# Minibinder variants against a bacterial YdhG-like domain-containing protein

Target sequence: MTKDEKLNNFYNQEVPWLASLNKIRTLLKSTDLVEDVKWGMPVYTINNDNVVGVASFKHHYGLWFYQGVYLTDASNLLRNAQEGKTKAMRHLHFTEDDIIDEKLITSYVDEAIQNARDGKKMPVVRSIKKVLLPTMLKNELYNDAQLKLHFTALTKAKQRAYADYINEAKQEATKRKRLDRCIPFILEGKGIDALWKKN

Starting binder: LAGIVEDYDKEFDKLFAENDNYNWGPFAIVVQIMDILESLADPDVTEDEKEEAIELLEELKEQAKKLPGQEKLVEIIQEILDRVRRN

In silico complex, binder last:
């Protein structure tokens, strides 16, 4: 099926909220966003970046914002589909009983467009993120050049895993035990998985 | 990793076409997978970025396992993991 056929099927589907979907479409098409389709669902883009999409499920519908984490959401209406793990994506959830507030939706969409123009995008893969080393580890590296050489040769992901393992401990004595446990594996160029893998 | 975005975009197009009862949870997982694949398709991707992508894909697989009826999604994530690890 072509893009136009997929969009036509979506915006003519037999659902109780068809009129609401078409109001949302009219609103989105009045903006600078470019209409596209992904997996049978409309997606709206600026400079080939996904900004907002429209979904219609069996018992509800709504809008998802690819970078919803940056939306002010003063009315506290945004949901997170994967509690505690979805970093950027948020959505507005509607049912058959909801009346579409066009001014409200326009305010969310306009902010999302401006955020996209401002380059507010959460990186998916963050290997350049600064590794925050616990003080005890920093001191050990400062005082042991061989350990420092092997640690800095590790990938940023492995460095972060060691740092997190030490930082998870609340007591300084426990942090010391964890650091001492890590040192032989660091010197071998191994990641923290080696600590609890046997066999 | 050439073509990985296009290949799995097609795979998820089929997955959504076969499941009329999709919801926010599985959909959010697929969006995140595709974002990871777009990062991996960069010709300048580093080994650090690939390792982080593998970690993120493993987390998404575990989240998908907790969702009822998403065995096919779990299989697709594992296939992606196998492909990324080969390259």
């Amino acid at each position: 099926m072509t893009k136009d056929e997929k969009l036509n099927n979506f915006y003519n589907q037999e659902v109780p909220w068809l009129a609401s979907l078409n109001k949302i479409r009219t609103l989105l098409k009045s903006t600078d966003l470019v209409e596209d389709v992904k997996w049978g669902m409309p997606v709206y883009t600026i400079n080939n970046d996904n900004v907002v999409g429209v979904a219609s499920f069996k018992h509800h519908y709504g809008l998802w914002f690819y970078q919803g984490v940056y939306l002010t959401d003063a009315s506290n209406l945004l949901r997170n589909a994967q509690e505690g793990k979805t970093k950027a994506m948020r959505h507005l959830h509607f049912t058959e009983d909801d009346i579409i507030d066009e001014k409200l939706i326009t305010s969310y969409v306009d902010e999302a467009i401006q955020n996209a123009r401002d380059g507010k995008k959460m990186p998916v893969v963050r290997s350049i993120k600064k590794v925050l080393l616990p003080t005890m580890l920093k001191n050990e590296l400062y005082n042991d050049a061989q350990l420092k050489l092997h640690f800095t040769a590790l990938t940023k992901a492995k460095q972060r895993a060691y740092a997190d393992y030490i930082n998870e401990a609340k007591q300084e004595a426990t942090k010391r035990k964890r650091l001492d446990r890590c040192i032989p594996f660091i010197l071998e160029g191994k990641g923290i998985d080696a600590l609890w893998k046997k066999n | 990793l050439a073509g990985i975005v296009e290949d799995y975009d097609k795979e998820f197009d089929k997955l959504f076409a076969e499941n009329d009862n999709y919801n926010w949870g599985p959909f959010a997982i697929v969006v995140q997978i595709m974002d990871i694949l777009e990062s991996l398709a960069d010709p300048d991707v580093t080994e650090d970025e690939k390792e982080e992508a593998i970690e993120l894909l493993e987390e998404l697989k575990e989240q998908a396992k907790k969702l009822p009826g998403q065995e096919k999604l779990v299989e697709i994530i594992q296939e992606i993991l196998d492909r990324v690890r080969r390259n």

Every structure and effect on binding described here comes from computation, not experiment.

## 1. Y22M

Carrying Y22M, the binder is predicted to bind better than the starting design. In this binder loop, tyrosine only grazes target F57, whereas methionine rests against it. The flexible, nonpolar chain may fit the ring more comfortably. Although binder Q63 loses its hydrogen bond to target Q82, this design becomes the parent.

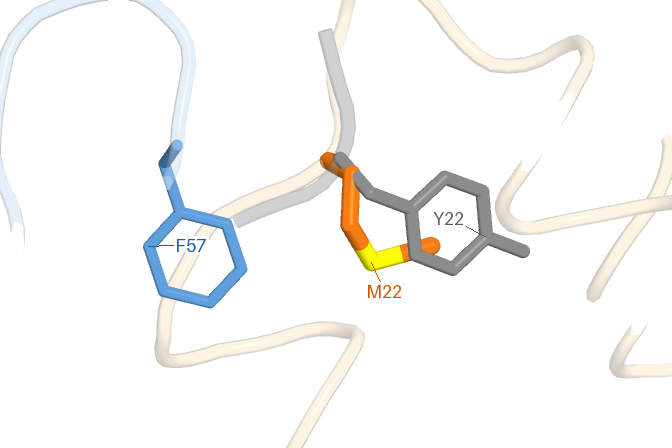
Y22M beside target F57, with the old side chain gray, the new one orange and the target residue blue. In every panel, a dashed line is a polar contact in that particular model; the description keeps to bonds found in a majority of the models.

## 2. G25A/S39V

Here G25A/S39V raises predicted binding. In binder helix 2, A25 reaches target Q82, and V39 touches target V124 as well as V125. Alanine may steady the helix, and valine plausibly suits the nonpolar pair better than serine, but their contributions cannot be separated. Both mutations are carried forward.

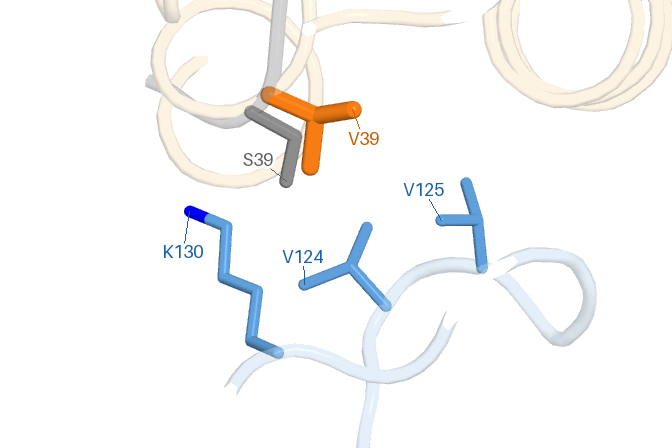
S39V with target V124, V125 and K130, the old binder overlaid on the new pose.

## 3. W24N/E52D/A53Y

The model says W24N/E52D/A53Y weakens the interface. Binder W24, in helix 2, fills a pocket of target A55, F57, H60, G62, W64 and H91 and hydrogen-bonds to H93. Asparagine reaches only W64 and H91. In helix 3, binder D52 shifts the salt bridge from target R126 to R160, and binder Y53 meets target V124 and R126. The underfilled pocket is the likeliest cost, and the parent stays.

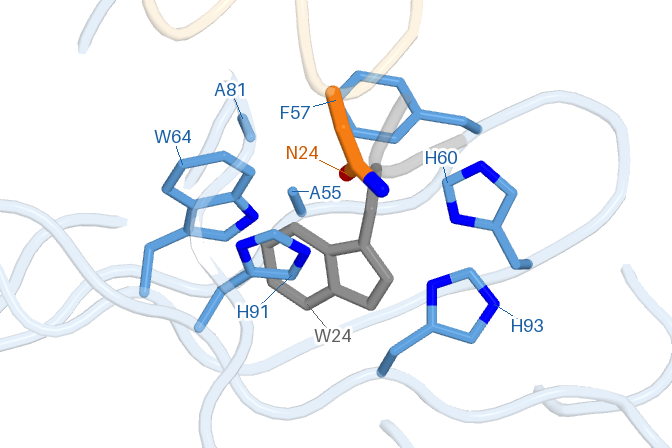
W24N among target F57, H60, W64, H91 and H93.

## 4. F12N/D35L/E49M

F12N/D35L/E49M leaves predicted binding about the same. Binder N12, in helix 1, still touches target W39. Leucine in helix 2 adds target Y66, and methionine in helix 3 adds target S127. The extra contacts bring no net benefit, so the mutations are dropped.

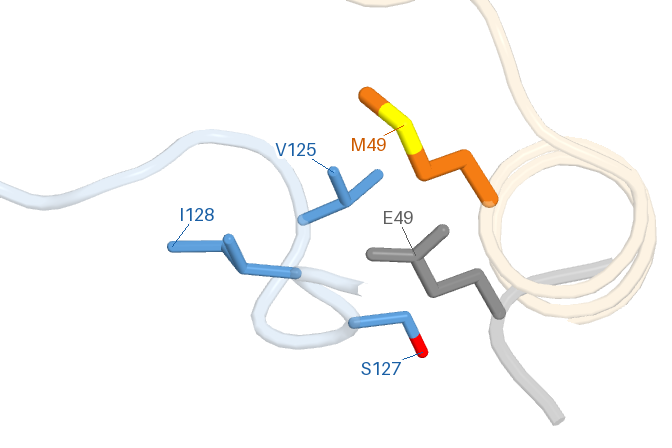
E49M near target V125, S127 and I128.

## 5. F16Y/N23M/F27W

With the parent as baseline, F16Y/N23M/F27W lowers predicted affinity. Binder Y16, in helix 1, leaves target W39 and hydrogen-bonds to the S56 backbone. Methionine cannot reproduce the hydrogen bond from binder loop residue N23 to target H60, and the bulkier binder W27 trades target M89 for F57. Any of these could be responsible, and none is kept.

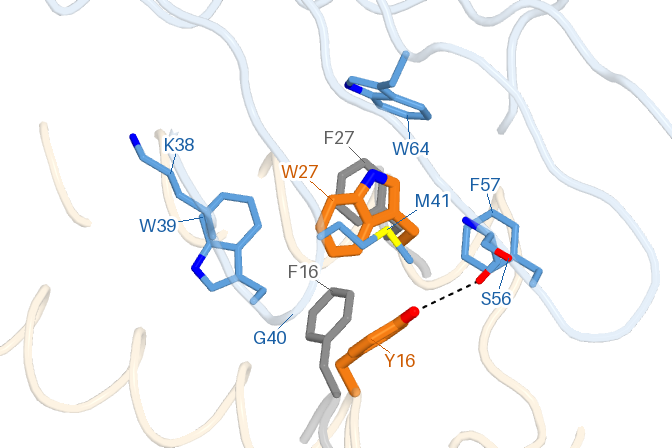
F27W and F16Y with target W39, M41, S56, F57 and W64.

## 6. V31N

With V31N, the binder is expected to bind much like the parent. This helix 2 position keeps target W39 and M89 but loses Y66, while binder W24 gains a hydrogen bond to target H91. A polar residue of similar size seems tolerated, though the parent retains valine.

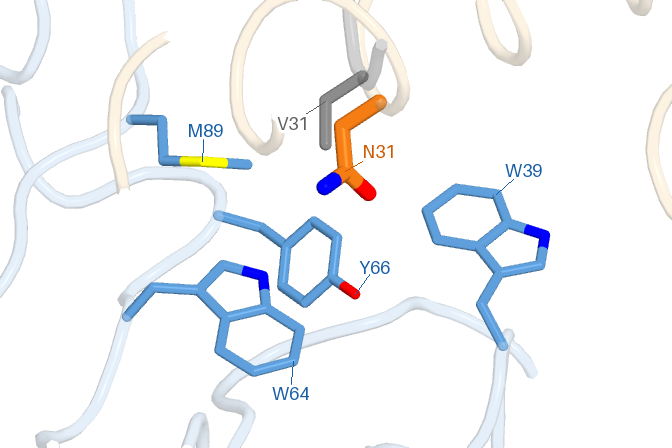
V31N among target W39, W64, Y66 and M89.

## 7. D44H/E49G/E52Q

Here D44H/E49G/E52Q keeps computed binding roughly steady. Binder loop position 44 has no lasting target contact with either residue, and glycine at 49 nearly loses touch with target V125. Binder Q52 keeps the hydrogen bond to the backbone of target R126 but forfeits the salt bridge, suggesting that the charge is dispensable. The parent stands.

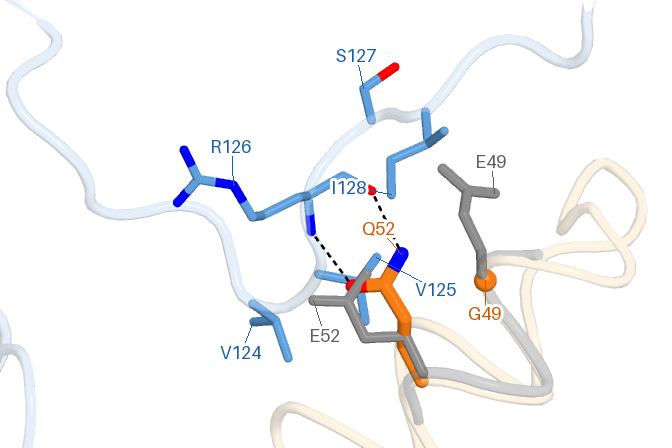
E52Q and E49G along target V124 to I128.

## 8. D35E/V39I/Q63E

The model says D35E/V39I/Q63E leaves the interface about as strong. Binder E35 still meets target V124, and binder I39 still meets target V124 and V125, so the added length finds no new partners. In helix 3, binder E63 exchanges contact with target K85 for a hydrogen bond to Q82. Nothing is carried forward.

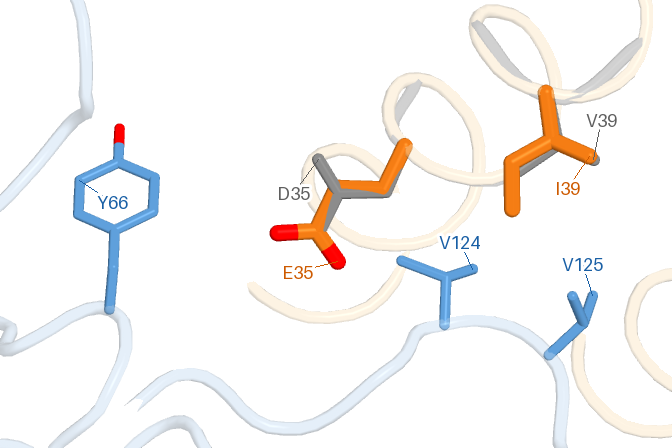
V39I and D35E with target Y66, V124 and V125, the old binder overlaid on the new pose.

## 9. M22Y/W24F/Q63L

M22Y/W24F/Q63L weakens predicted binding. Binder F24 occupies much of the pocket but loses target W64 and, lacking the indole NH, the hydrogen bond to H93. Binder Y22 does contact target F57 this time, while binder L63 leaves target K85. Both the smaller ring at 24 and the reversal of Y22M probably contribute. The parent is retained.

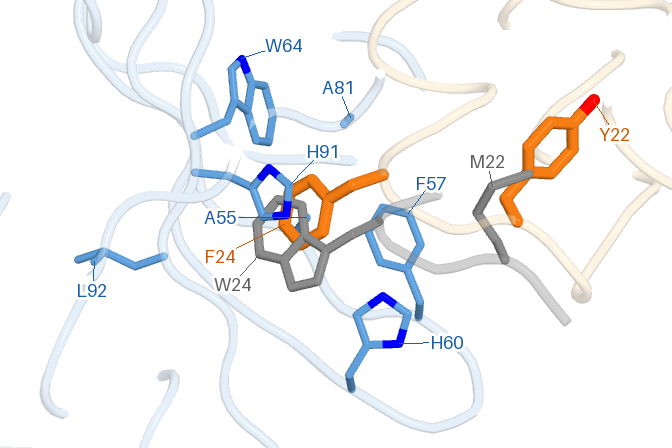
W24F and M22Y with target A55, F57, H60, W64 and H91.

## 10. M22R/W24F/P68V

Relative to the parent, M22R/W24F/P68V lowers modelled affinity. The charged binder R22 only brushes target F57, and phenylalanine at 24 holds just target F57, W64 and H91. Binder loop position 68 makes no persistent contact either way. A second decline with W24F points toward a need for tryptophan, although position 22 changes both times. The design is set aside.

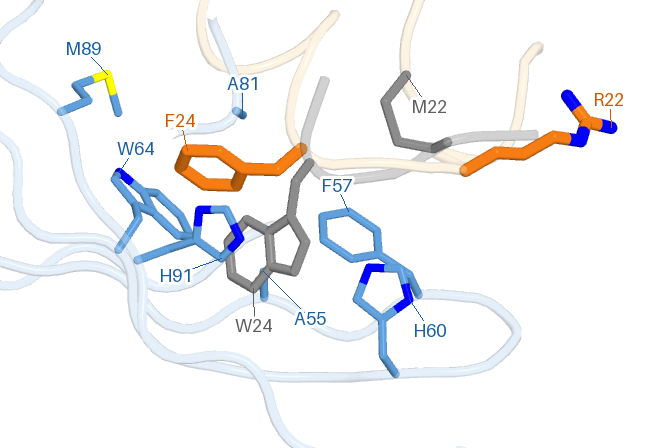
W24F and M22R with target F57, H60, W64 and H91.

## 11. D44Q/D48N

Carrying D44Q/D48N, the binder is essentially unchanged in predicted binding. Binder position 44 still finds no steady partner, and position 48, in helix 3, skims target S127 before and after. These peripheral charges appear to matter little, and the parent stays.

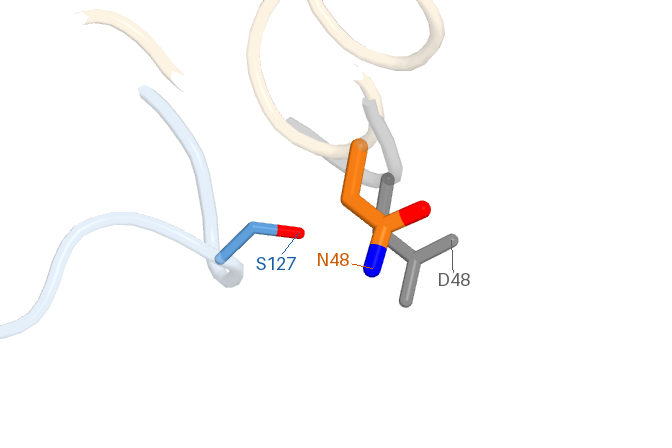
D48N beside target S127.

## 12. D13M/F27L/A28Q

Here D13M/F27L/A28Q raises predicted binding. In helix 1, binder M13 gives up a hydrogen bond to the target W39 backbone but lies across K6, W39 and G40. In helix 2, binder L27 keeps target M41 and W64, gains F57, and releases W39 and M89.

Binder Q28 spans a gap that alanine scarcely bridges, contacting target A81 and M89 and hydrogen-bonding to the A81 backbone. Binder W24 also gains close contact with target L63 and H93. A snugger overall fit may explain the result, though no single mutation can be credited. This design becomes the parent.

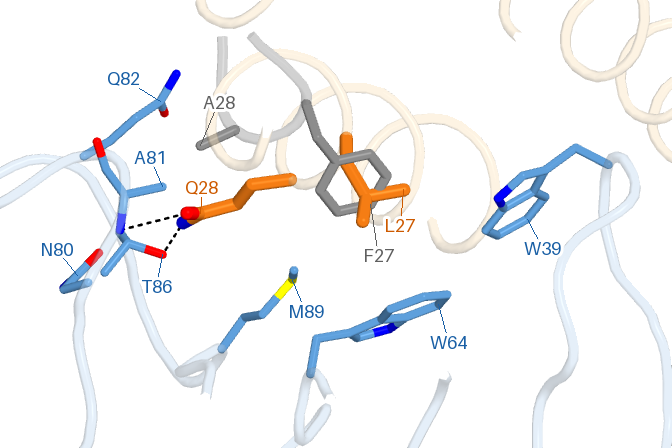
F27L and A28Q with target W39, W64, A81 and M89.

## 13. D48E

The model says D48E leaves the strength of the interface about level. The longer acid touches target S127 instead of I128, and binder E52 forms a salt bridge with target R126. That pairing again seems to count for little, and the mutation is not kept.

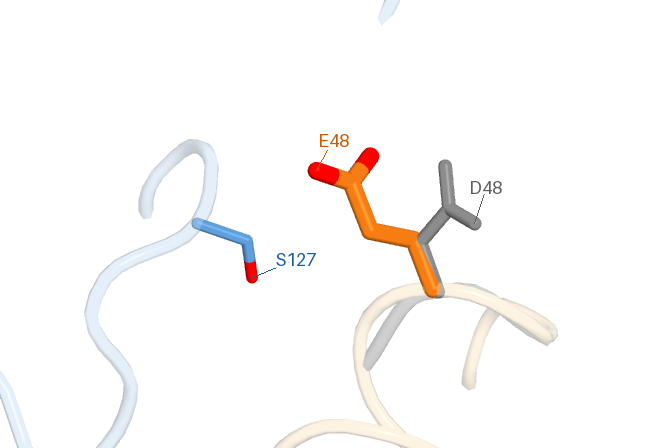
D48E beside target S127, the old binder overlaid on the new pose.

## 14. D20G

D20G leaves predicted binding nearly unchanged. This binder loop position has only glancing contact with target K58 in either form, so removing the acid presumably sacrifices little. The parent keeps aspartate.

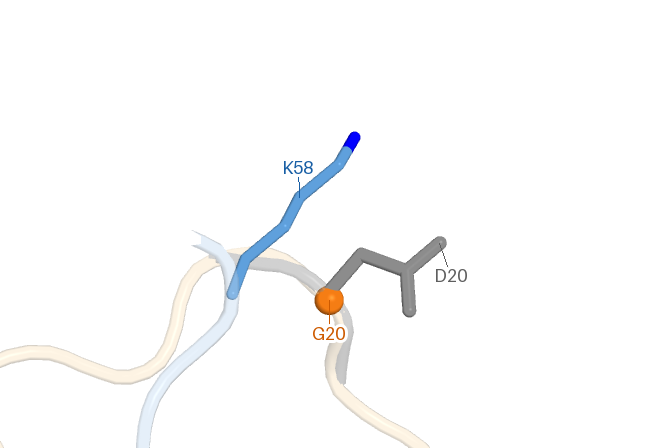
D20G near target K58.

## 15. Q28Y

Against the parent, Q28Y keeps predicted affinity near baseline. Tyrosine retains target A81 and M89, spreads onto N80, Q82, T86, R90 and H91, and hydrogen-bonds to R79 and H91. Meanwhile, binder W24 and I29 lose packing against target H93 and Q82, respectively. The contacts do not clearly explain why the wider footprint gains nothing. Glutamine stays.

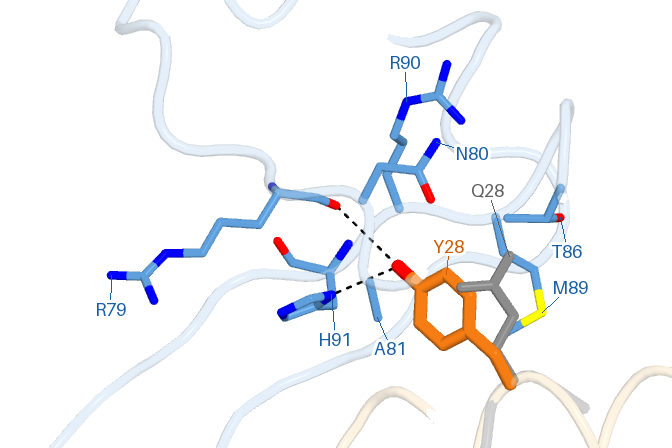
Q28Y among target R79, N80, A81, T86, M89, R90 and H91.

## The final design and the target's preferences

Design 12 is the best overall, carrying D13M/Y22M/G25A/F27L/A28Q/S39V. It is predicted to bind far better than the start, with a confidently modelled interface.

Final binder: LAGIVEDYDKEFMKLFAENDNMNWAPLQIVVQIMDILEVLADPDVTEDEKEEAIELLEELKEQAKKLPGQEKLVEIIQEILDRVRRN

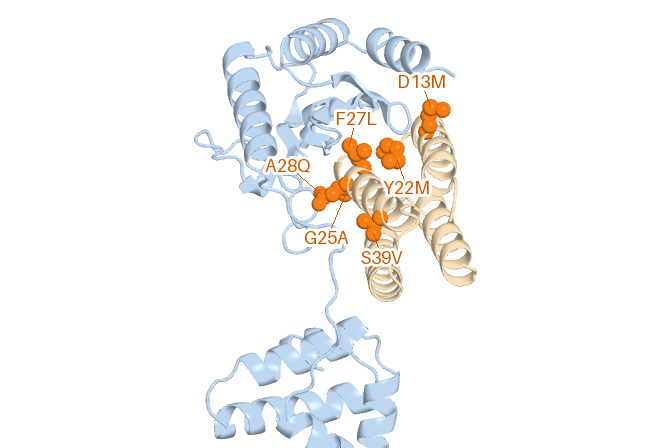
The final complex, with the target pale blue, the binder pale orange and side chains that differ from the start as orange spheres.

The predictions favor tryptophan at binder position 24, filling the pocket around target W64 and hydrogen-bonding to H93. Beside it, they favor methionine at 22 against target F57, the only gain traced to a single mutation. Binder N23 supplies a hydrogen bond to target H60, while the nonpolar binder residues F12, M13, F16, V30, V31 and M34 surround target W39.

The other preferences come in groups: small nonpolar residues at binder positions 25 and 39, and methionine at 13 with leucine at 27 and a side chain at 28 long enough to reach target A81.

The predictions argue against shrinking binder W24, placing tyrosine or arginine at 22, or combining F16Y/N23M/F27W, though most of this evidence comes from grouped mutations. Changing charge at binder positions 20, 44, 48 and 52 appears to offer little, and extra contacts alone do not ensure better predicted binding.